The site on this Myb-like domain-containing protein from Asteroideae poses a mixed chemical problem. Its helices set greasy side chains among charged ones, so a binder must cover hydrophobic surface without leaving carboxylates stripped of water and short of hydrogen-bond partners.

Target sequence: MASSSNWTWEQNKAFENSLVAYNNDPDRFQKIAKLLGKTVEDVKLHYQNLVDDVKAIEEGKVPLPNYKGGDAQECNKKK

Starting nanobody: QVQLVESGGGMVQPGGSLRLSCAASGFTFDFFPMSWVRRAPGKGPEWVSVITPFGAITSYADSVEGRFTISRDNAKNTLYLQMNSLKPEDTALYYCARINYRGRRYIADYWGQGTQVTVSS

Modelled complex:
Amino acid sequence: MASSSNWTWEQNKAFENSLVAYNNDPDRFQKIAKLLGKTVEDVKLHYQNLVDDVKAIEEGKVPLPNYKGGDAQECNKKK
Amino acid sequence: QVQLVESGGGMVQPGGSLRLSCAASGFTFDFFPMSWVRRAPGKGPEWVSVITPFGAITSYADSVEGRFTISRDNAKNTLYLQMNSLKPEDTALYYCARINYRGRRYIADYWGQGTQVTVSS
Repeated sequence: MASSSNWTWEQNKAFENSLVAYNNDPDRFQKIAKLLGKTVEDVKLHYQNLVDDVKAIEEGKVPLPNYKGGDAQECNKKK
Repeated sequence: QVQLVESGGGMVQPGGSLRLSCAASGFTFDFFPMSWVRRAPGKGPEWVSVITPFGAITSYADSVEGRFTISRDNAKNTLYLQMNSLKPEDTALYYCARINYRGRRYIADYWGQGTQVTVSS
């Protein structure tokens, strides 16, 4: 995801993996913060930013490029 | 060169299941969120589902939630959509899309050719 604060790709990978590992743990943000060397506040903010990014992608309603044909004939085009 | 190739479409009866695959090449797959988008005859495109780069967060359109499951295997550079309890309304051309952040917004910057799913009696 592109919108996070000062999180590196490696840190985000570890964060996402930790979300899966602790998905039913009521103390998950505290545990993730300790594991990654971040504050609990940073972890909560990063989580919310990822959730917000997913919502923005869904709500963006980016149309397929109709001029180029979003059908089988119009694959692999770069914008 | 970025390439996305969808497969797994076909004809099924209502209530059936299909699993779509999207083989990705030419880019670092786990740098990007991925999405499925569909276009039914006579309708505009519809976002079906989104998955974060490492799969921790997924989201679904209301019309498919509970029936479809998005997943990815980053070791195989492959995106999947498991479609269960298919309905005639699910008939569409299904596209795999790479999501990028450009111009202060998310866009789908590459799509595949699509794979046709047809659900009819």

None of these binders has been made or assayed; structures and binding effects alike are predictions. Each candidate alters the current lead, initially the starting nanobody, in its binding loops (CDR1 to CDR3). Numbering is sequential along each chain, and residues belong to the binder unless marked as the target's.

## Candidate 1

Can the T52H+S59R variant out-bind the starting nanobody?

Prediction: No, it falls short. In CDR2, T52 hydrogen-bonds to target E16 and S59 to target E58. The variant has no reliable modelled pose, so it is only an inference that larger side chains fit poorly where these small hydroxyl residues sit.

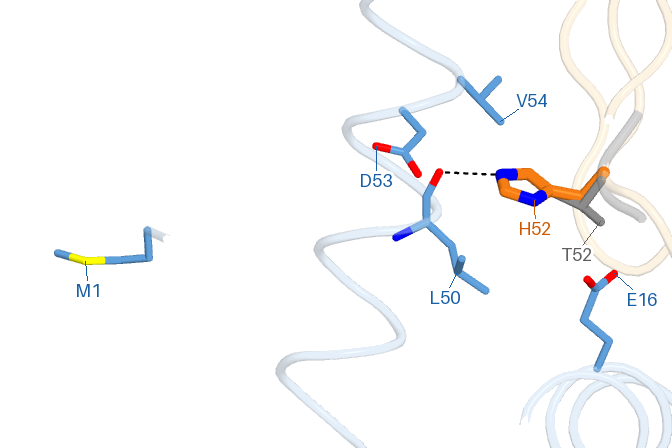
T52H beside target E16, L50 and D53, with the old side chain gray, the new one orange and target residues blue. The close-ups each come from a single predicted structure, whose polar contacts are dashed; the text counts only contacts that most of the models share.

## Candidate 2

Is F31D+A56G harmful or helpful?

Prediction: Helpful, apparently, and both substitutions are kept. In CDR1, D31 trades phenylalanine's packing against target W9 for a hydrogen bond, while D30 loses its hold there. In CDR2, G56 gives up alanine's contacts with target E16 and L19 but retains the backbone hydrogen bond to that glutamate. Glycine may let the loop settle more comfortably around the carboxylate.

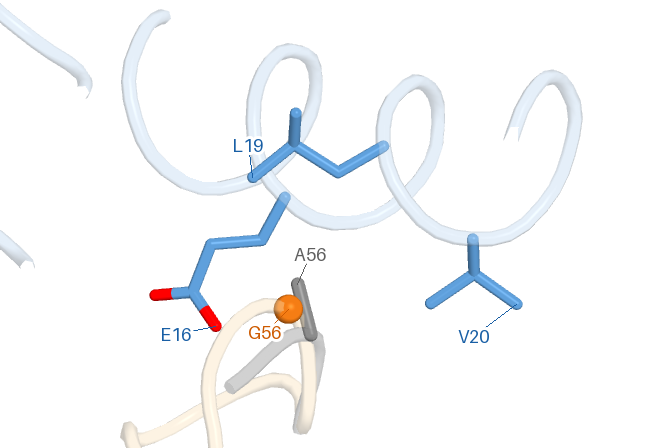
A56G beside target E16, L19 and V20.

## Candidate 3

How does P33F+I57L affect binding?

Prediction: Very favourably; binding improves greatly, and this becomes the current lead. P33 has no lasting contact, whereas F33 reaches from CDR1 to target M1, L50, D53 and I57. In CDR2, L57 retains isoleucine's contacts with target Y47, L50 and V51. Newly covered hydrophobic surface is a plausible cause, though neither substitution is tried alone.

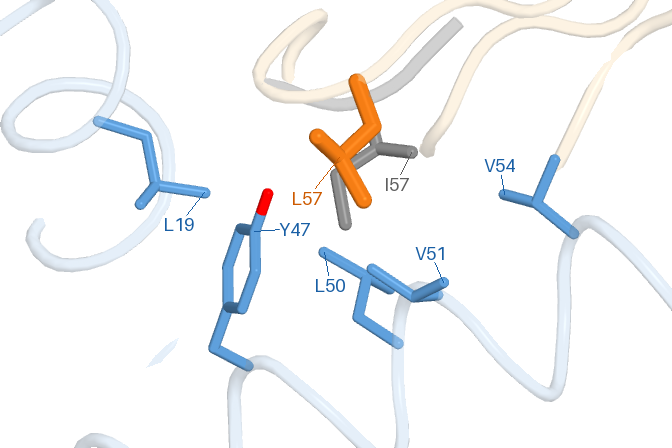
I57L among target L19, Y47, L50, V51 and V54.

## Candidate 4

Is D30S+Y106W a gain or a loss for binding?

Prediction: Seemingly a gain, and both carry forward. S30 hydrogen-bonds to target W9, which D30 only grazes, while D31 loses its bond there. In CDR3, W106 surrenders tyrosine's hydrogen bond to target D53 but lies against target D53, I57 and now A56. The broader ring may cover this helix better.

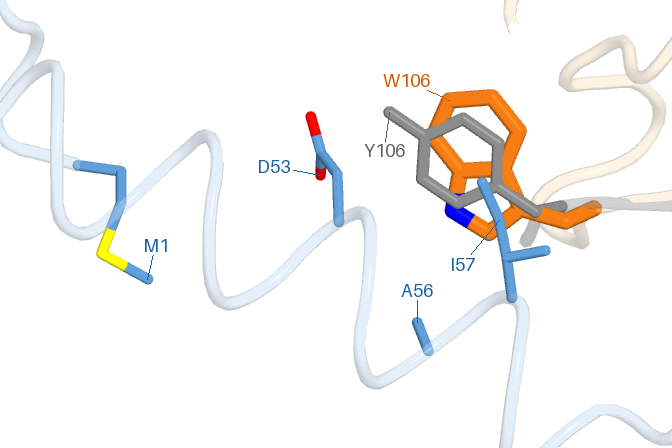
Y106W beside target D53, A56 and I57.

## Candidate 5

Can T52R+F54G out-bind the current lead?

Prediction: No, it falls far short, and no trustworthy pose emerges. CDR2 loses both the threonine that bonds to target E16 and the ring that rests on target W9, N12, K13 and E16. Arginine could in principle pair with glutamate, but apparently cannot make up for these losses.

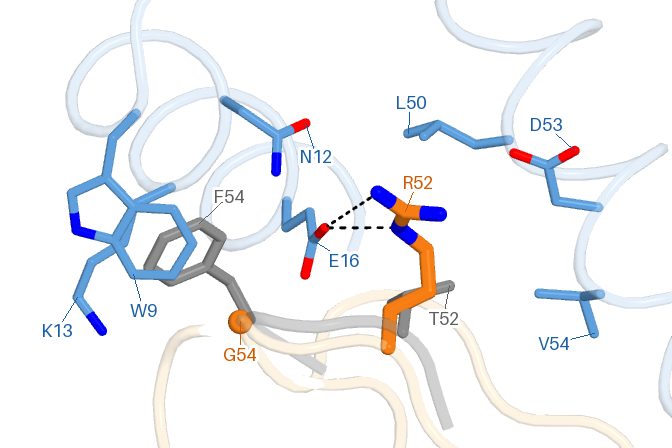
T52R+F54G with target W9, N12, K13, E16 and L50.

## Candidate 6

Does S30N+G56A harm or help?

Prediction: It harms, apparently. N30 leans on target W9 without serine's hydrogen bond, and D31 bonds there instead as the pose shifts. A56 keeps the backbone bond to target E16 and adds packing on target E16 and L19. The result fits a preference for glycine here, although N30 may share the blame.

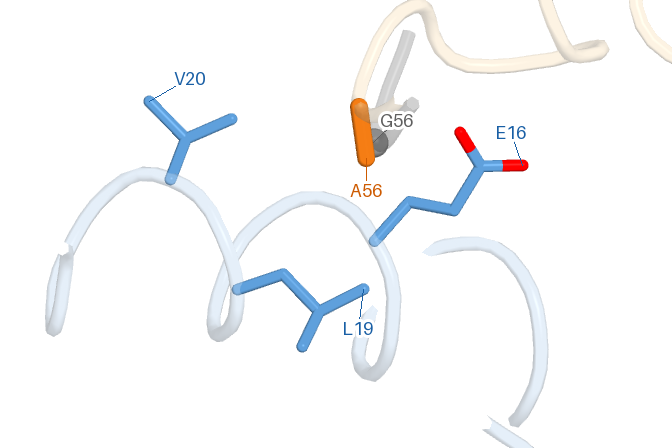
G56A beside target E16, L19 and V20.

## Candidate 7

What is the effect of D31E+I99L?

Prediction: Neutral; binding is essentially unaltered, and the current lead stays. E31 brushes target W9 as D31 does, and L99 in CDR3 meets target I57 and V62 as isoleucine does. The pose moves, but both substitutions conserve their chemistry and partners.

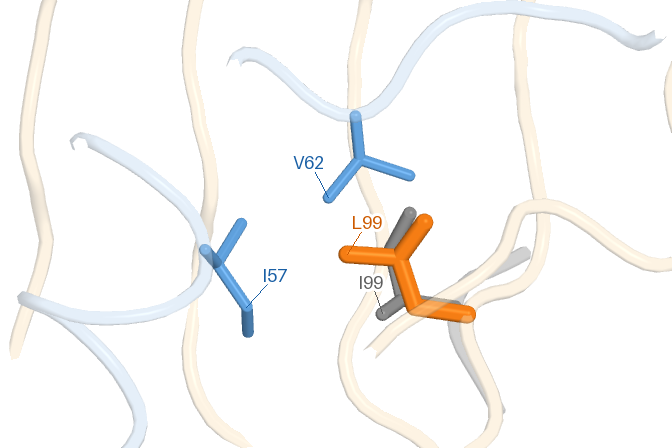
I99L beside target I57 and V62.

## Candidate 8

Would you call D31L+G55P a gain or a loss?

Prediction: Seemingly a heavy loss. Proline has no amide hydrogen, so P55 cannot reproduce glycine's backbone bond to target E16. In a shifted pose it meets target N23, while L31 leaves target W9 for target K13 and N17. S30's hydrogen bond and part of F33's packing also disappear, suggesting a widely disturbed fit.

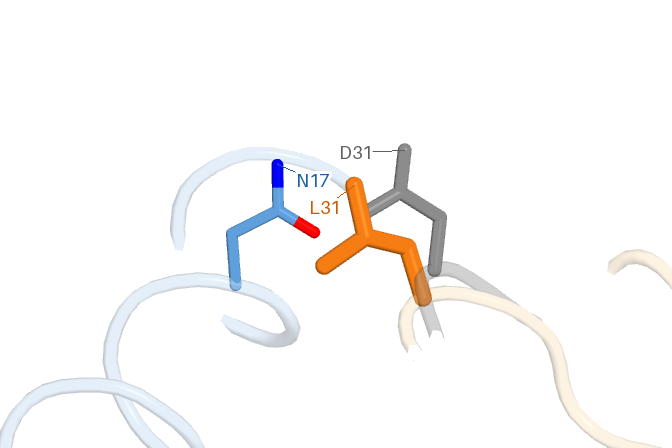
D31L near target N17, with the old binder laid onto the new pose.

## Candidate 9

Can D31Y+F54K bind better than the current lead?

Prediction: No, it does much worse. D31 scarcely reaches the target, but F54 spreads across target W9, N12, K13 and E16. A flexible, charged lysine is probably a poor substitute for that flat ring, although the variant cannot be placed reliably and Y31 may contribute.

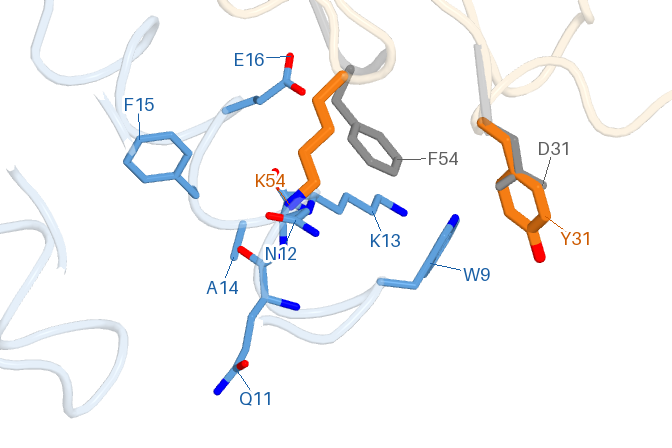
D31Y+F54K near target W9, N12, K13 and E16, with the variant laid onto the earlier design's pose.

## Candidate 10

Is F33Y+P53G harmful or helpful?

Prediction: Very harmful, apparently. Y33 keeps the packing on target L50, D53 and I57 and adds a hydrogen bond to that aspartate. G53, like proline, only skims target E16. The pose shifts, but these contacts do not explain the loss; burying a hydroxyl or loosening CDR2 might.

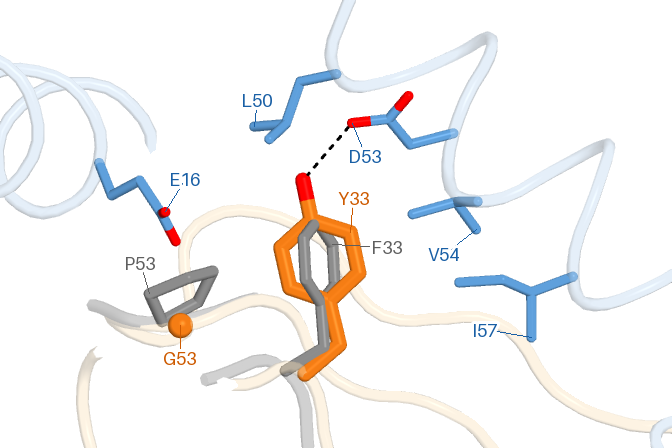
F33Y+P53G with target E16, L50, D53 and I57.

## Candidate 11

How does binding respond to G56P+R102K?

Prediction: Unfavourably; it suffers badly. P56 presses on target E16 and L19 but forfeits the backbone hydrogen bond, and L57 slips off target V54 as the pose changes. Position 102 in CDR3 has no stable contact either way, making proline the likelier cause.

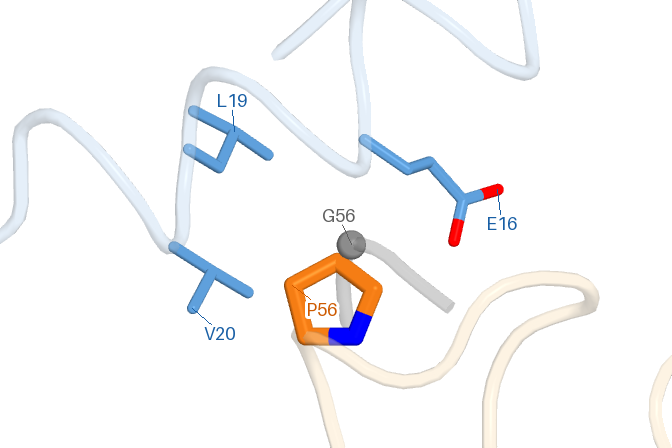
G56P beside target E16, L19 and V20.

## Candidate 12

Does L57I+W106F amount to a gain or a loss?

Prediction: Seemingly a loss. At position 57, isoleucine exchanges target V54 for target Y47, while the smaller ring at 106 exchanges target A56 for target V62. Both remain hydrophobic, which suggests that shape matters at one or both positions.

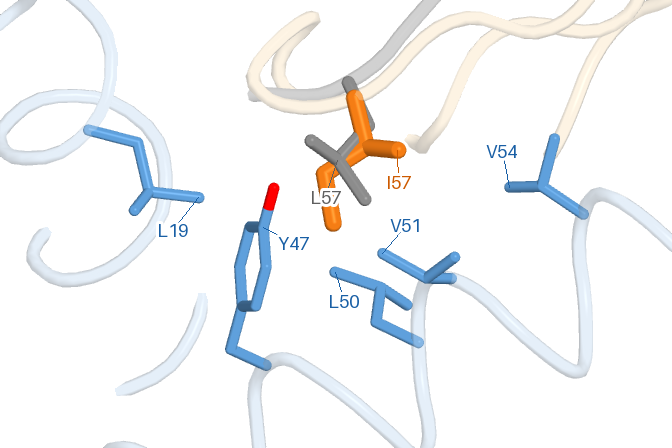
L57I among target L19, Y47, L50, V51 and V54.

## Candidate 13

Can T52N+D109I out-bind the current lead?

Prediction: No, it falls far short, with no dependable pose. T52 both bonds to target E16 and touches target L50, whereas D109 in CDR3 hardly reaches target E74. Asparagine can hydrogen-bond, but may lack the compact, partly nonpolar shape that position 52 seems to favour.

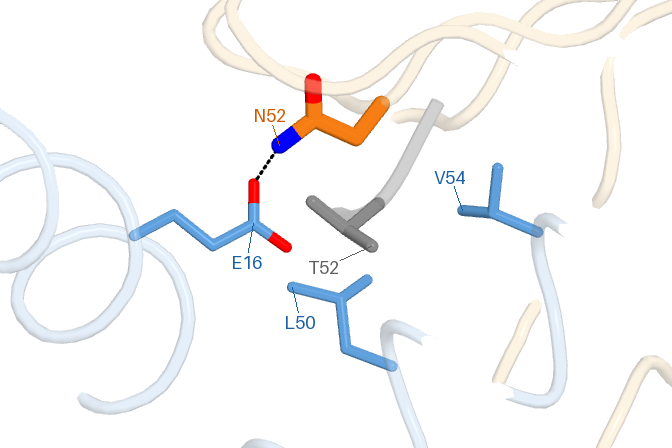
T52N beside target E16, L50 and V54.

## Candidate 14

Does P53K+G56I harm or help?

Prediction: It harms greatly, apparently. K53, like proline, makes only glancing contact with target E16. I56 lies against target E16, L19 and V20, but the pose shifts and positions 55 and 56 both lose their backbone bonds to the glutamate. Bulk at 56 probably pushes the loop away.

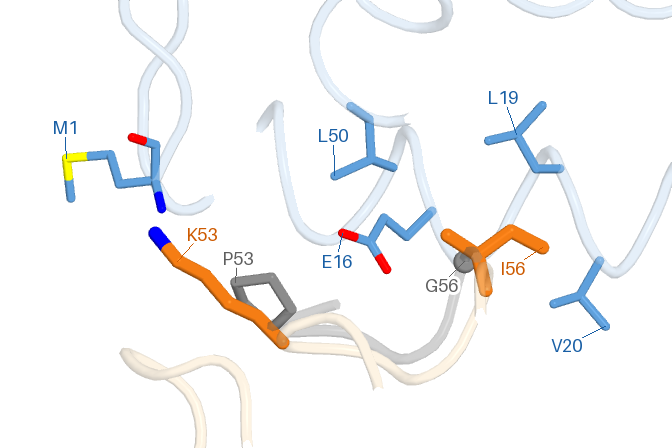
P53K+G56I with target E16, L19, V20 and L50.

## Candidate 15

What does I99E+R102I do to binding?

Prediction: Little; binding is about the same, and neither substitution is kept. E99 still touches target I57 but releases target V62, which framework V37 picks up in a shifted pose. Position 102 still has no steady partner. Glutamate's methylene groups may replace some of isoleucine's packing.

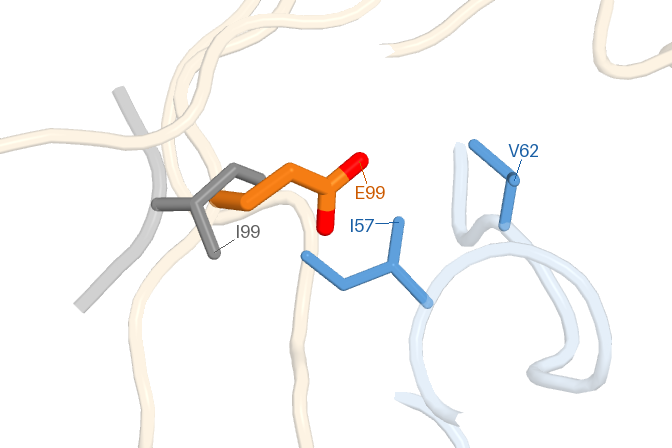
I99E beside target I57 and V62.

## Candidate 16

Is P53K+R104G a gain or a loss?

Prediction: Seemingly a wash, so the current lead stands. Position 53 only grazes target E16 before and after, and position 104 in CDR3 has no persistent contact. This tolerance of K53 points to G56I as the trouble in candidate 14.

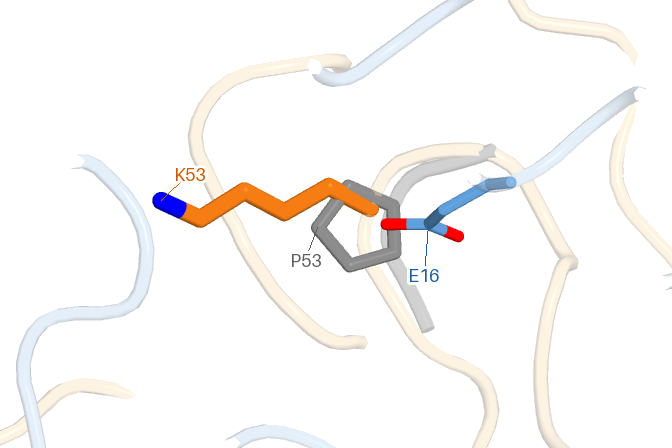
P53K beside target E16.

## Candidate 17

Can P53K+I99E out-bind the current lead?

Prediction: Yes, it can, and both are kept. The pose shifts, with K53 still only brushing target E16 and E99 retaining target I57 but not V62. The contacts do not explain the gain, and since each substitution also appears in a tied candidate, neither can take sole credit.

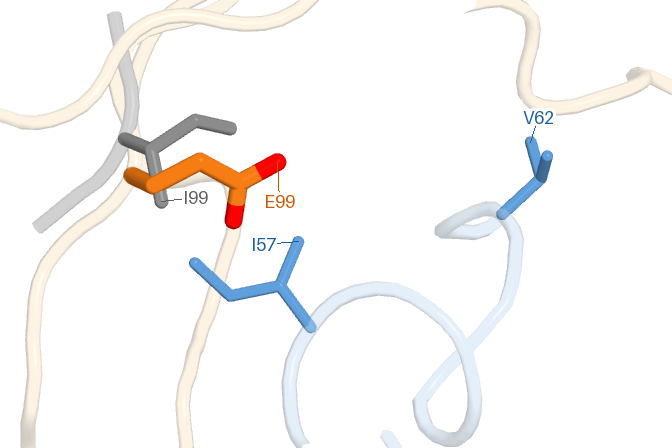
I99E with target I57 and V62.

## What does this target want?

Candidate 17 is the best design overall, predicted to bind far better than the start, with a confidently modelled interface. It carries D30S+F31D+P33F+P53K+A56G+I57L+I99E+Y106W.

Final sequence: QVQLVESGGGMVQPGGSLRLSCAASGFTFSDFFMSWVRRAPGKGPEWVSVITKFGGLTSYADSVEGRFTISRDNAKNTLYLQMNSLKPEDTALYYCARENYRGRRWIADYWGQGTQVTVSS

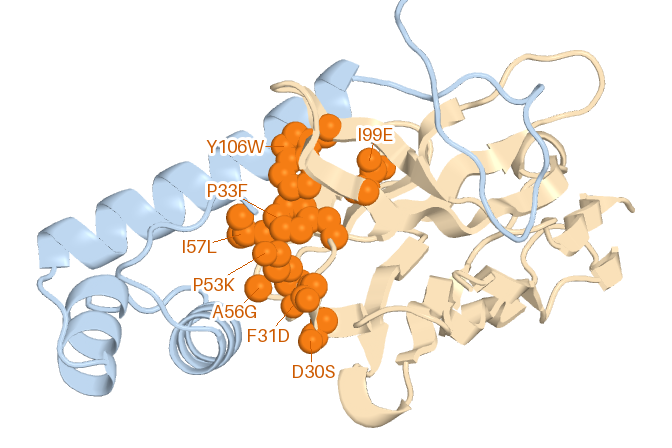
The final complex, with the target pale blue, the binder pale orange and side chains that differ from the start as orange spheres.

The predictions favour a CDR2 that surrounds target E16 with hydrogen bonds, from a compact T52 and the backbones of F54, G55 and G56. Hydrophobic side chains flank this polar centre: F54 against target W9, N12 and K13, L57 against target L50, V51 and V54, and the rings of F33 and W106 over target D53 and I57. A small S30 supplies a hydrogen bond to target W9. Positions 99, 102 and 104 appear more permissive, and K53 with E99 is favoured as a pair.

Because substitutions come in pairs, individual blame remains an inference. Still, the predictions argue against larger residues at 52, losing the ring at 54, proline at 55, or replacing glycine at 56. Even conservative swaps at 33, 57 and 106 deserve caution, and extra packing appears a poor trade for the backbone hydrogen bonds to target E16.